# Nanobody replacements against a fish Ig-like domain

The nanobody covered a surface of strands and adjoining loops on an Ig-like domain-containing protein from Clupeocephala, a group of bony fishes. Hydrophobic side chains lay there alongside lysines, serines and exposed backbone groups. The target sequence may represent just one domain of the protein.

Target sequence: MLILFPSNTYLLLININCASCSCLHGTEELICTANLLVIPSKKPHFTQKLEDMDVCVGETSRFAVVVDGKPDPVILWYKDNILLAESSHFTFVYDDRECSLVILNAQSEDEGVYTCTAKNLAGSVSCKAELTVHTGE

Starting nanobody (VHH): QVQLQESGGGLVQAGGSLRLSCKASGITLSTYDTTWYRQAPGKERELVALIDRNGNTYTVDSVKGRFTISRDNVQNTVYLEMNNLKPEDTAVYYCNADLSDDDEDYWGQGTQVTVSS

Structure prediction before any mutation:
Amino acid sequence: MLILFPSNTYLLLININCASCSCLHGTEELICTANLLVIPSKKPHFTQKLEDMDVCVGETSRFAVVVDGKPDPVILWYKDNILLAESSHFTFVYDDRECSLVILNAQSEDEGVYTCTAKNLAGSVSCKAELTVHTGE
Amino acid sequence: QVQLQESGGGLVQAGGSLRLSCKASGITLSTYDTTWYRQAPGKERELVALIDRNGNTYTVDSVKGRFTISRDNVQNTVYLEMNNLKPEDTAVYYCNADLSDDDEDYWGQGTQVTVSS
């Protein structure tokens, strides 16, 4: 791998498991060092998966997962295989490794199968849960 | 043998447009999730856009409104249309196809995009 430095800088590549590159320019001594910083990738893994939920019409529902991965995974939320976007009805909350889908003012049409997919360059993983929405009892 | 072949990269001035292509052989992209990643020099490879097997699309905020991902099932090709390009979009762009929860994962070799000021 080739690493570029500011102008008038020489590149020296040293192969190691963890590397950073540095290069010093332009005296009677020329000292160049190169290290590669290798950040290990890790496929996403749910340490807490989605669980089925029951809510009443008009209530707020919160699906949450805890996910591990390097680099930090992108989290995609689906309802019945349709990708959800943030709106006045759906809010995505990310706090540390906890990722949540908040459904405000749940209605009967919110009932269905919800999927959380976590994806990074090392792979992807999904889990599913059902939301049941009850009318007033 | 599965192959993903990216093309369409090149040198473009800021504000310009490019369309990247990812053509697959050995798999049918419409049954996979297809993702464009990019890697700038000295930075981690990052997700840019995704089209899933159901046709849902996702783009990261930094390129939303400028980049569009699409799929042509007849050509077995996924595209990344890049508009209003900026110097910070300079990177090698990689195509990835995967199935969630499977260890089956395919990468192309990348195509260079360089945006000059």

All structures, and every gain, loss or lack of change described here, were estimated by computation and not measured. Residues are numbered sequentially along each chain, without an antibody numbering scheme. Each variant was made from and compared with the template, meaning the best design up to that point. Target residues are labelled as such, and all others belong to the nanobody.

## Variant 1: L50Y and N56T

Both replacements lay in CDR2. Leu50 had rested against target Leu76 and Lys119, while Asn56 hydrogen-bonded to the backbone of target Asn81 and Leu83 and lay against target Ile82 and Leu83.

Predicted affinity was much lower, and no reliable binding pose emerged. Tyrosine may have crowded the leucine's space, or threonine may have been too short to reach the backbone.

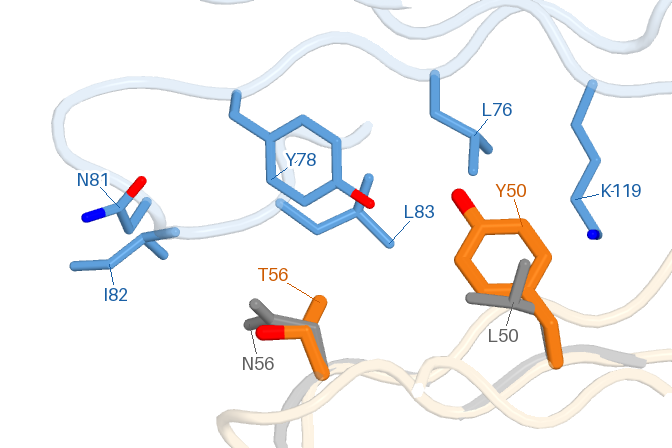
L50Y and N56T near target Leu76, Asn81, Leu83 and Lys119, with old side chains in gray, new ones in orange and target residues in blue. In every panel, a dashed line is a polar contact in that particular model; the text goes by what most predictions agree on, which may be fewer bonds.

## Variant 2: D52E and D103S

Asp52 in CDR2 had only grazed target Tyr78, and Asp103 in CDR3 had formed a salt bridge with target Lys43.

The modelled interface deteriorated sharply, leaving the nanobody's placement uncertain. Serine could not supply the charge for that bridge, and glutamate lengthened the side chain at 52. Either could have been responsible.

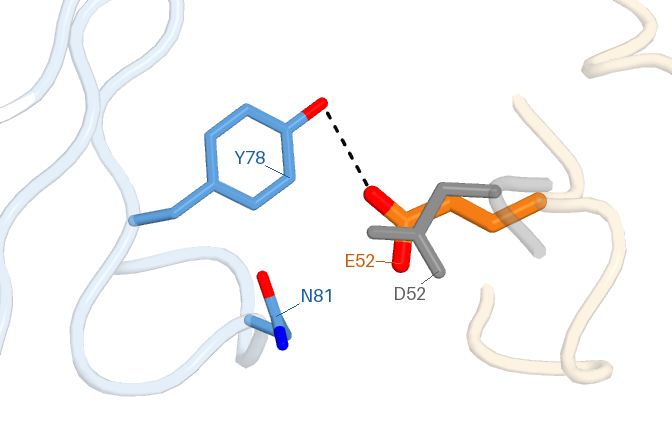
D52E beside target Tyr78 and Asn81.

## Variant 3: T35E and Y58F

Thr35 in CDR1 had leaned on target Lys119. Tyr58 in CDR2 had covered target Val74 and Leu76.

This pair gave far lower predicted affinity and no dependable pose. An acid near a lysine might seem attractive, but Asp98 already paired with that lysine, and another charge could have been costly to bury. The effect of removing the tyrosine hydroxyl was not separated out.

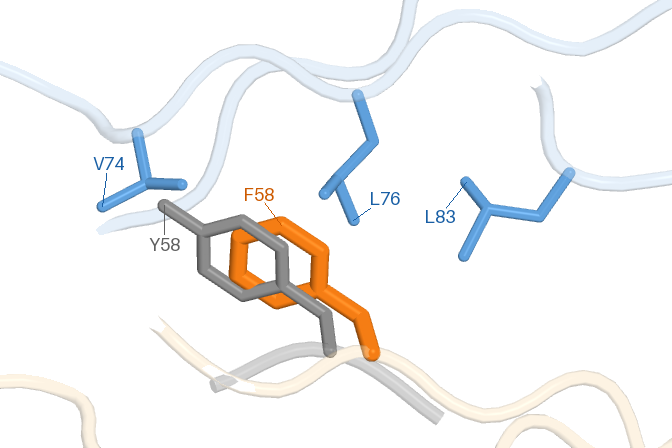
Y58F with target Val74, Leu76 and Leu83.

## Variant 4: D33E and D101E

Two aspartates were each lengthened by a methylene group. Asp33 in CDR1 had no persistent partner. Asp101 in CDR3 had made a backbone-to-backbone hydrogen bond with target Ser124, lain against target Val125 and bonded to the backbone of target Ser126.

A large deterioration of the modelled interface followed, with no trustworthy pose. Since the charges were unchanged, side-chain geometry probably mattered, perhaps where CDR3 met the target strand.

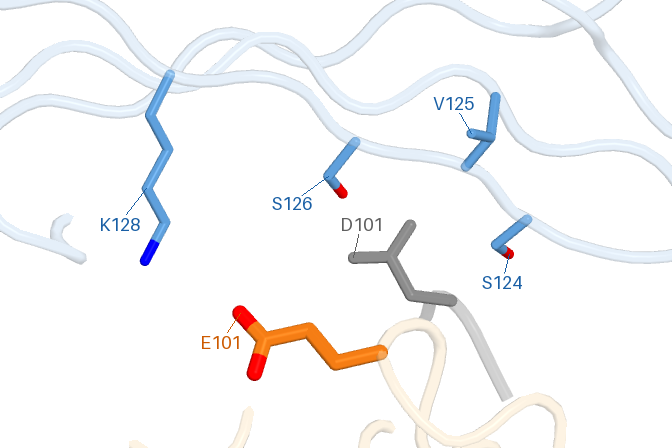
D101E alongside target Ser124, Val125 and Ser126.

## Variant 5: R53K and N56Q

In CDR2, Arg53 had made no lasting target contact. Asn56 had bonded to the backbone of target Asn81 and Leu83 and nestled against target Ile82 and Leu83.

Predicted affinity was higher, and this variant became the template. Lys53 also stayed clear of the target, while Gln56 kept the asparagine's partners. The longer amide may have reached them more comfortably, but the contacts did not explain the gain or assign it to either replacement.

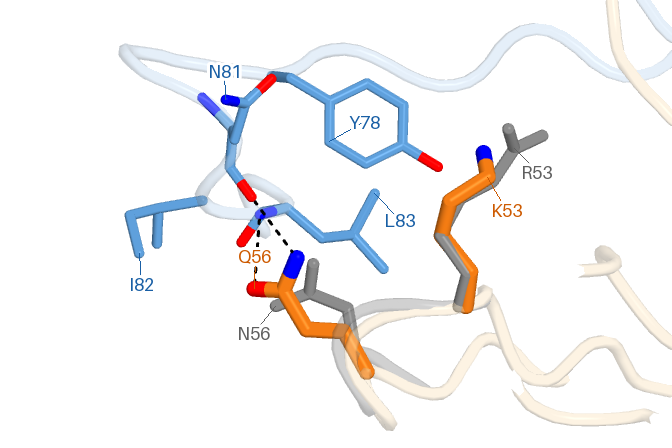
R53K and N56Q near target Asn81, Ile82 and Leu83.

## Variant 6: T57V and Y58H

Thr57 in CDR2 had brushed target Leu83, and its neighbour Tyr58 had packed against target Val74 and Leu76.

The modelled interface deteriorated. Val57 remained peripheral, and His58 kept target Leu76 but lost target Val74. A hydrogen bond from framework Glu44 to target Tyr10 also disappeared. The smaller, more polar ring plausibly covered the hydrophobic patch less well, although it was not tested alone.

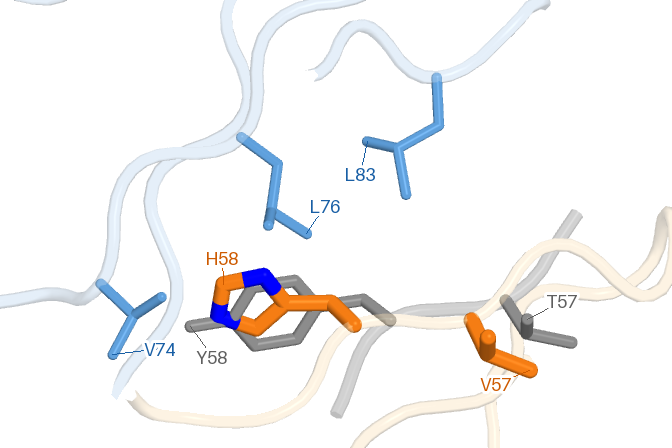
T57V and Y58H with target Val74, Leu76 and Leu83.

## Variant 7: Y58L and S100G

Tyr58 had lain across target Val74 and Leu76, and Ser100 in CDR3 had hydrogen-bonded to target Ser126.

Predicted affinity fell steeply, and the complex could not be modelled with confidence. Leucine lacked the broad face of an aromatic ring, while glycine removed a side chain and may have loosened CDR3.

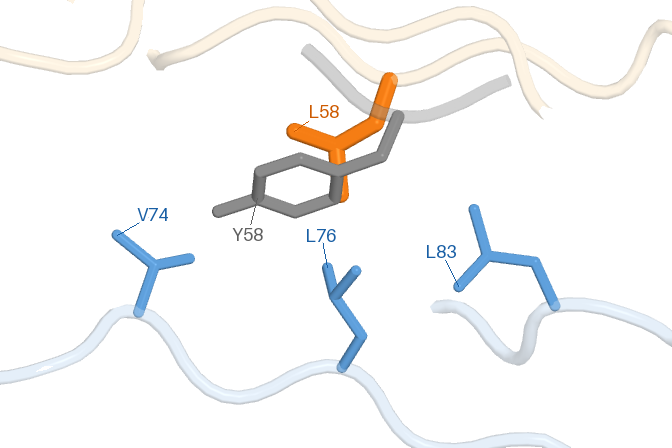
Y58L next to target Val74 and Leu76.

## Variant 8: D102E

Asp102 in CDR3 had made only glancing contact with target Lys43.

Predicted affinity was essentially unchanged, so the template stayed. Glu102 approached the lysine just as loosely, suggesting that this position had room for either acid.

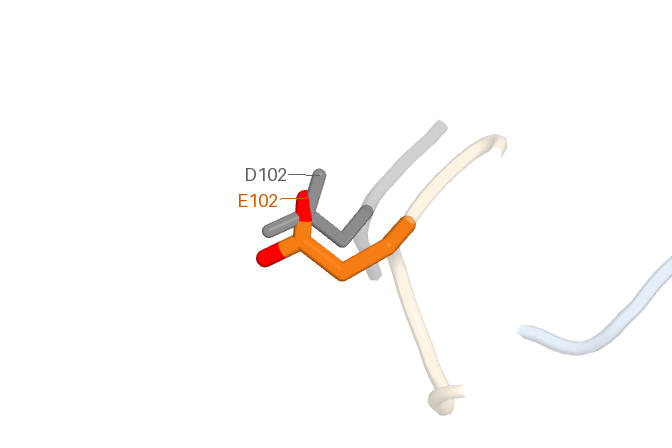
D102E, with no target residue close enough to be drawn.

## Variant 9: T35Q

Thr35 in CDR1 had rested against target Lys119.

The modelled interface neither improved nor deteriorated appreciably, and the replacement was not kept. Gln35 hydrogen-bonded to the lysine, and Asp33 gained a salt bridge to it. These polar contacts may only have offset the lost packing and the cost of shedding water.

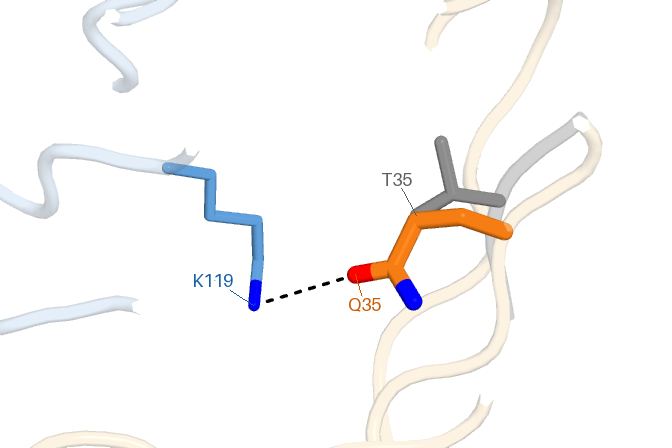
T35Q beside target Lys119.

## Variant 10: D52V and D101N

Asp52 had lightly touched target Tyr78. Asp101 had run along target Ser124, Val125 and Ser126, hydrogen-bonding to the backbone of both serines.

Predicted affinity was far lower, with no credible pose. Both replacements removed a carboxylate. Asparagine nearly matched aspartate in shape but exchanged an acceptor oxygen for a donor group, which might not have suited the strand. Valine at 52 could equally have caused the loss.

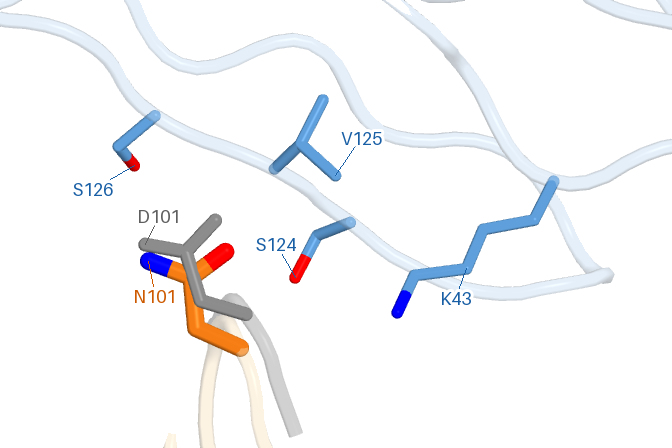
D101N near target Lys43, Ser124, Val125 and Ser126.

## Variant 11: D52Y

Asp52, with its marginal contact to target Tyr78, was replaced on its own.

The modelled interface deteriorated severely, and no pose was well supported. A bulky ring may not have fitted, or the aspartate may have helped shape CDR2. Its sparse target contact evidently understated its importance in the model.

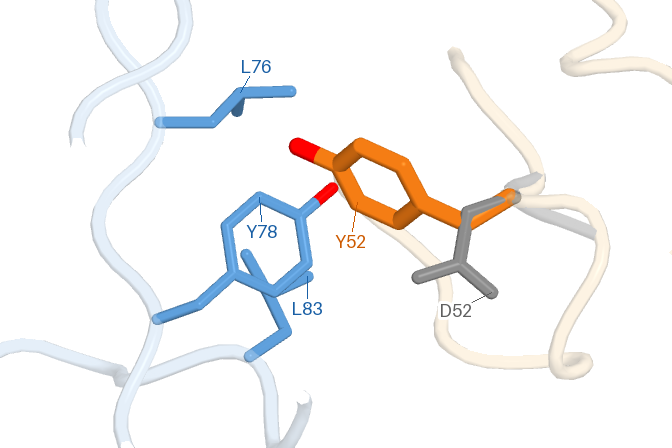
D52Y among target Leu76, Tyr78 and Leu83.

## Variant 12: N54W

Asn54 in CDR2 had just reached target Asn81.

The modelled interface improved, and Trp54 was carried into the template. Its indole packed against target Tyr78 and Asn81, and Asp52 gained a hydrogen bond to target Tyr78, although the bond from Glu44 to target Tyr10 was lost. The large ring probably helped by covering surface that asparagine had left open.

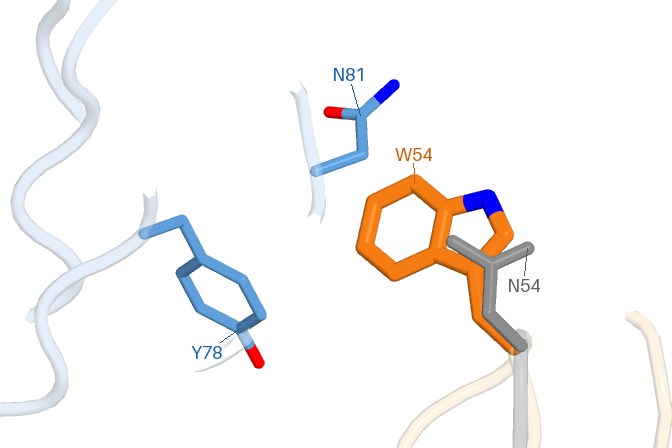
N54W with target Tyr78 and Asn81.

## Variant 13: W54V and Q56W

Trp54 had lain against target Tyr78 and Asn81. Gln56 had bonded to the backbone of target Asn81 and Leu83 while contacting target Ile82 and Leu83.

Much lower predicted affinity resulted, and the binding pose was unresolved. Valine probably could not cover what the indole had, and tryptophan at 56 lacked the amide's ability to both donate and accept hydrogen bonds. Their separate costs remained unknown.

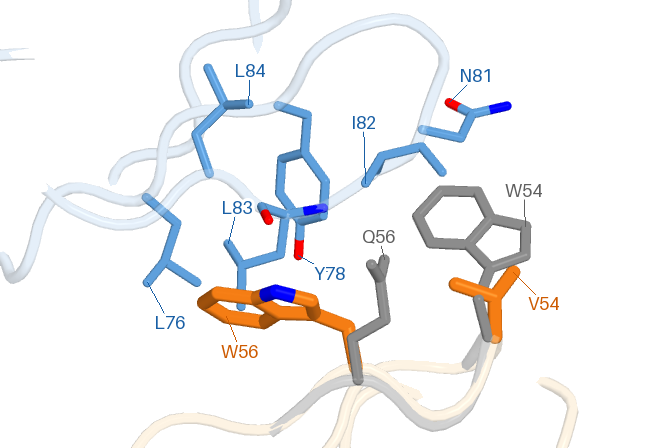
W54V and Q56W near target Tyr78, Asn81, Ile82 and Leu83.

## Variant 14: S100V

Ser100 in CDR3 had offered a hydrogen bond to target Ser126.

Predicted affinity rose, making this variant the template. Val100 packed against target Thr117, Ser124 and Val125, and Asp101 gained a further hydrogen bond to target Ser126. Asp33 formed a salt bridge with target Lys119 as Thr35 lost contact with it, and framework Tyr37 bonded to the backbone of target Leu121. Valine's branched side chain likely filled the space better and favored an extended backbone beside the strand.

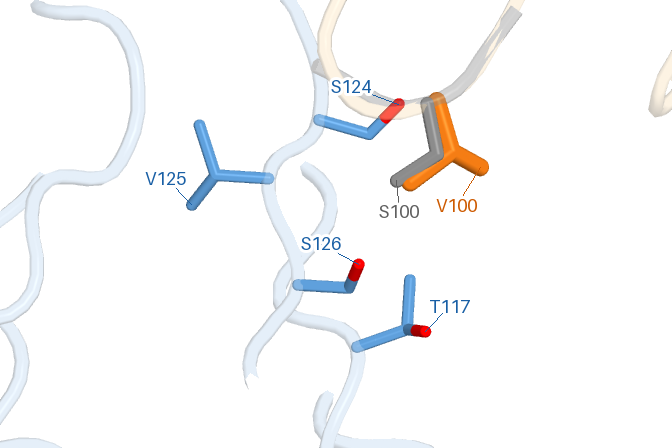
S100V against target Thr117, Ser124, Val125 and Ser126.

## Variant 15: D102E

This replacement was repeated in the newer template, where Asp102 had skimmed target Lys43 and Ser124.

Again predicted affinity held about level, and aspartate was retained. Glu102 made the same faint contacts, consistent with an exposed position. Tyr37 lost its bond to the backbone of target Leu121 without evident cost.

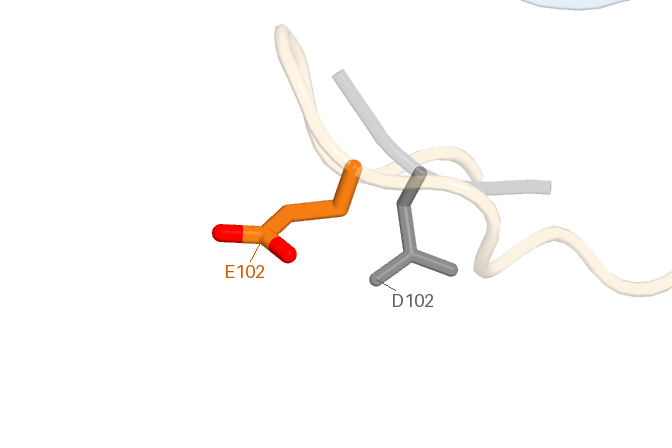
D102E, shown without target residues because none lay near enough.

## Variant 16: T57L and Y58F

Thr57 had sat at the edge of target Leu83, and Tyr58 over target Val74 and Leu76.

The modelled interface was about as good as before, and the template was kept. Leu57 hardly engaged the target, Phe58 preserved both hydrophobic contacts, and the bond from Tyr37 to target Leu121 was lost. The ring at 58 thus seemed to matter more than its hydroxyl. This pointed toward T35E as the problem in variant 3, though the templates differed.

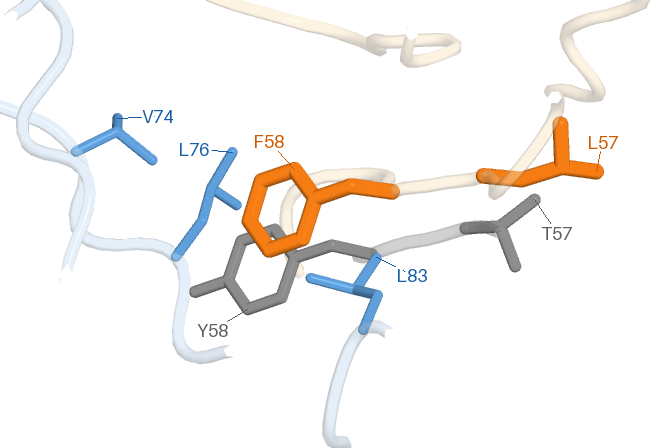
T57L and Y58F by target Val74, Leu76 and Leu83.

## Variant 17: D52S

In this template, Asp52 had been hydrogen-bonded to target Tyr78.

Predicted affinity dropped a long way. Ser52 scarcely reached the tyrosine, and Trp54 no longer packed against it. The bridge from Asp33 to target Lys119 and the bond from Tyr37 to target Leu121 also went. New contacts of Thr35 and Asn96 with target Lys119, and of Arg45 with target Leu4, did not compensate. Aspartate may have organized the meeting of CDR2 with the tyrosine.

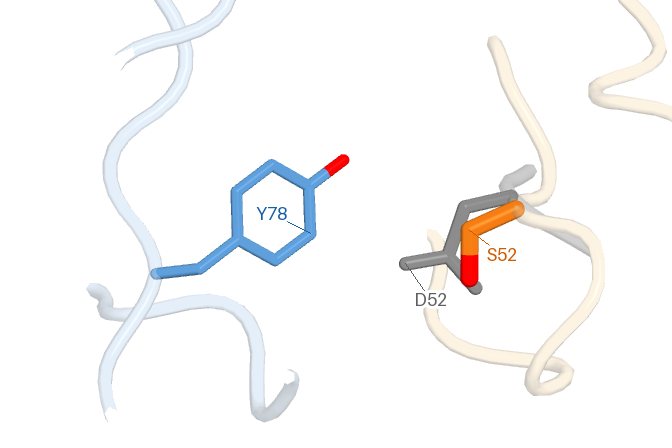
D52S beside target Tyr78.

## Variant 18: D52L

Leucine, similar in shape but nonpolar, replaced Asp52 and its hydrogen bond to target Tyr78.

The modelled interface deteriorated greatly. Leu52 packed against the tyrosine, but Trp54 lost contact with it. Hydrogen bonds from Gln56 to the backbone of target Leu83 and from Tyr37 to that of target Leu121 disappeared too. Together with the other replacements at 52, this suggested a need for both aspartate's short reach and its carboxylate.

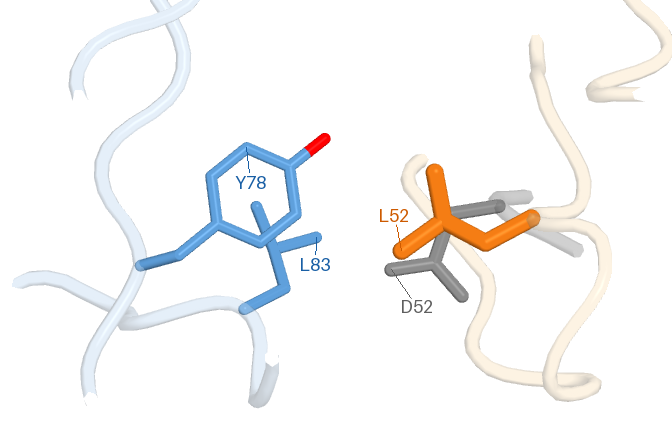
D52L with target Tyr78 and Leu83.

## The final design

Variant 14 was the best overall, carrying R53K, N54W, N56Q and S100V. Its interface was confidently modelled, and its predicted affinity was far higher than that of the starting nanobody.

Final sequence: QVQLQESGGGLVQAGGSLRLSCKASGITLSTYDTTWYRQAPGKERELVALIDKWGQTYTVDSVKGRFTISRDNVQNTVYLEMNNLKPEDTAVYYCNADLVDDDEDYWGQGTQVTVSS

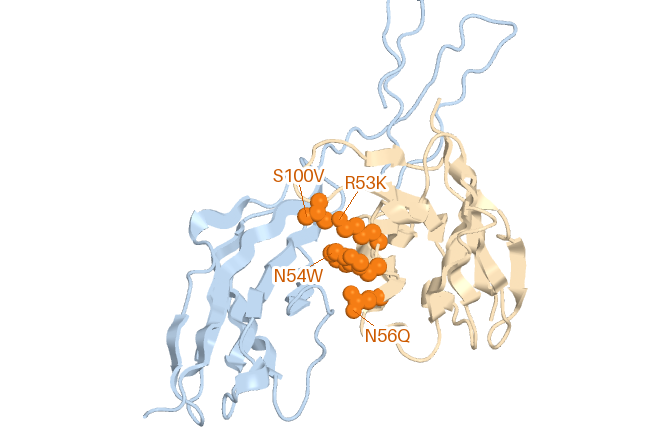
The whole final complex, with the target in pale blue, the nanobody in pale orange and side chains that differ from the start as orange spheres.

## What the predictions favored for this target

In CDR2, the predictions favored aspartate at 52 and tryptophan at 54, both engaging target Tyr78. An amide at 56 served the backbone of target Asn81 and Leu83, with glutamine gaining only in company with Lys53. Tyrosine or phenylalanine at 58 covered target Val74 and Leu76, flanked by Leu47 and Leu50.

In CDR3, they favored a small, branched hydrophobe at 100 and retention of Asp101 along target Ser124 to Ser126. Asp33 and Asp98 paired with target Lys119, and Asp103 with target Lys43. Framework Tyr37, Arg45 and Trp107 surrounded target Leu121, though these positions were never varied.

The clearest thing to avoid was replacing Asp52, since every variant that did so had much lower predicted affinity. Paired replacements also argued, less directly, against changing Asp101 or Asp103, enlarging Leu50 or Asp33, placing an acid at 35, shrinking Trp54, removing the side chain at 100 or the amide at 56, and using histidine or leucine at 58. Glutamine at 35, glutamate at 102 and leucine at 57 (alongside Phe58) were tolerated but offered no predicted gain.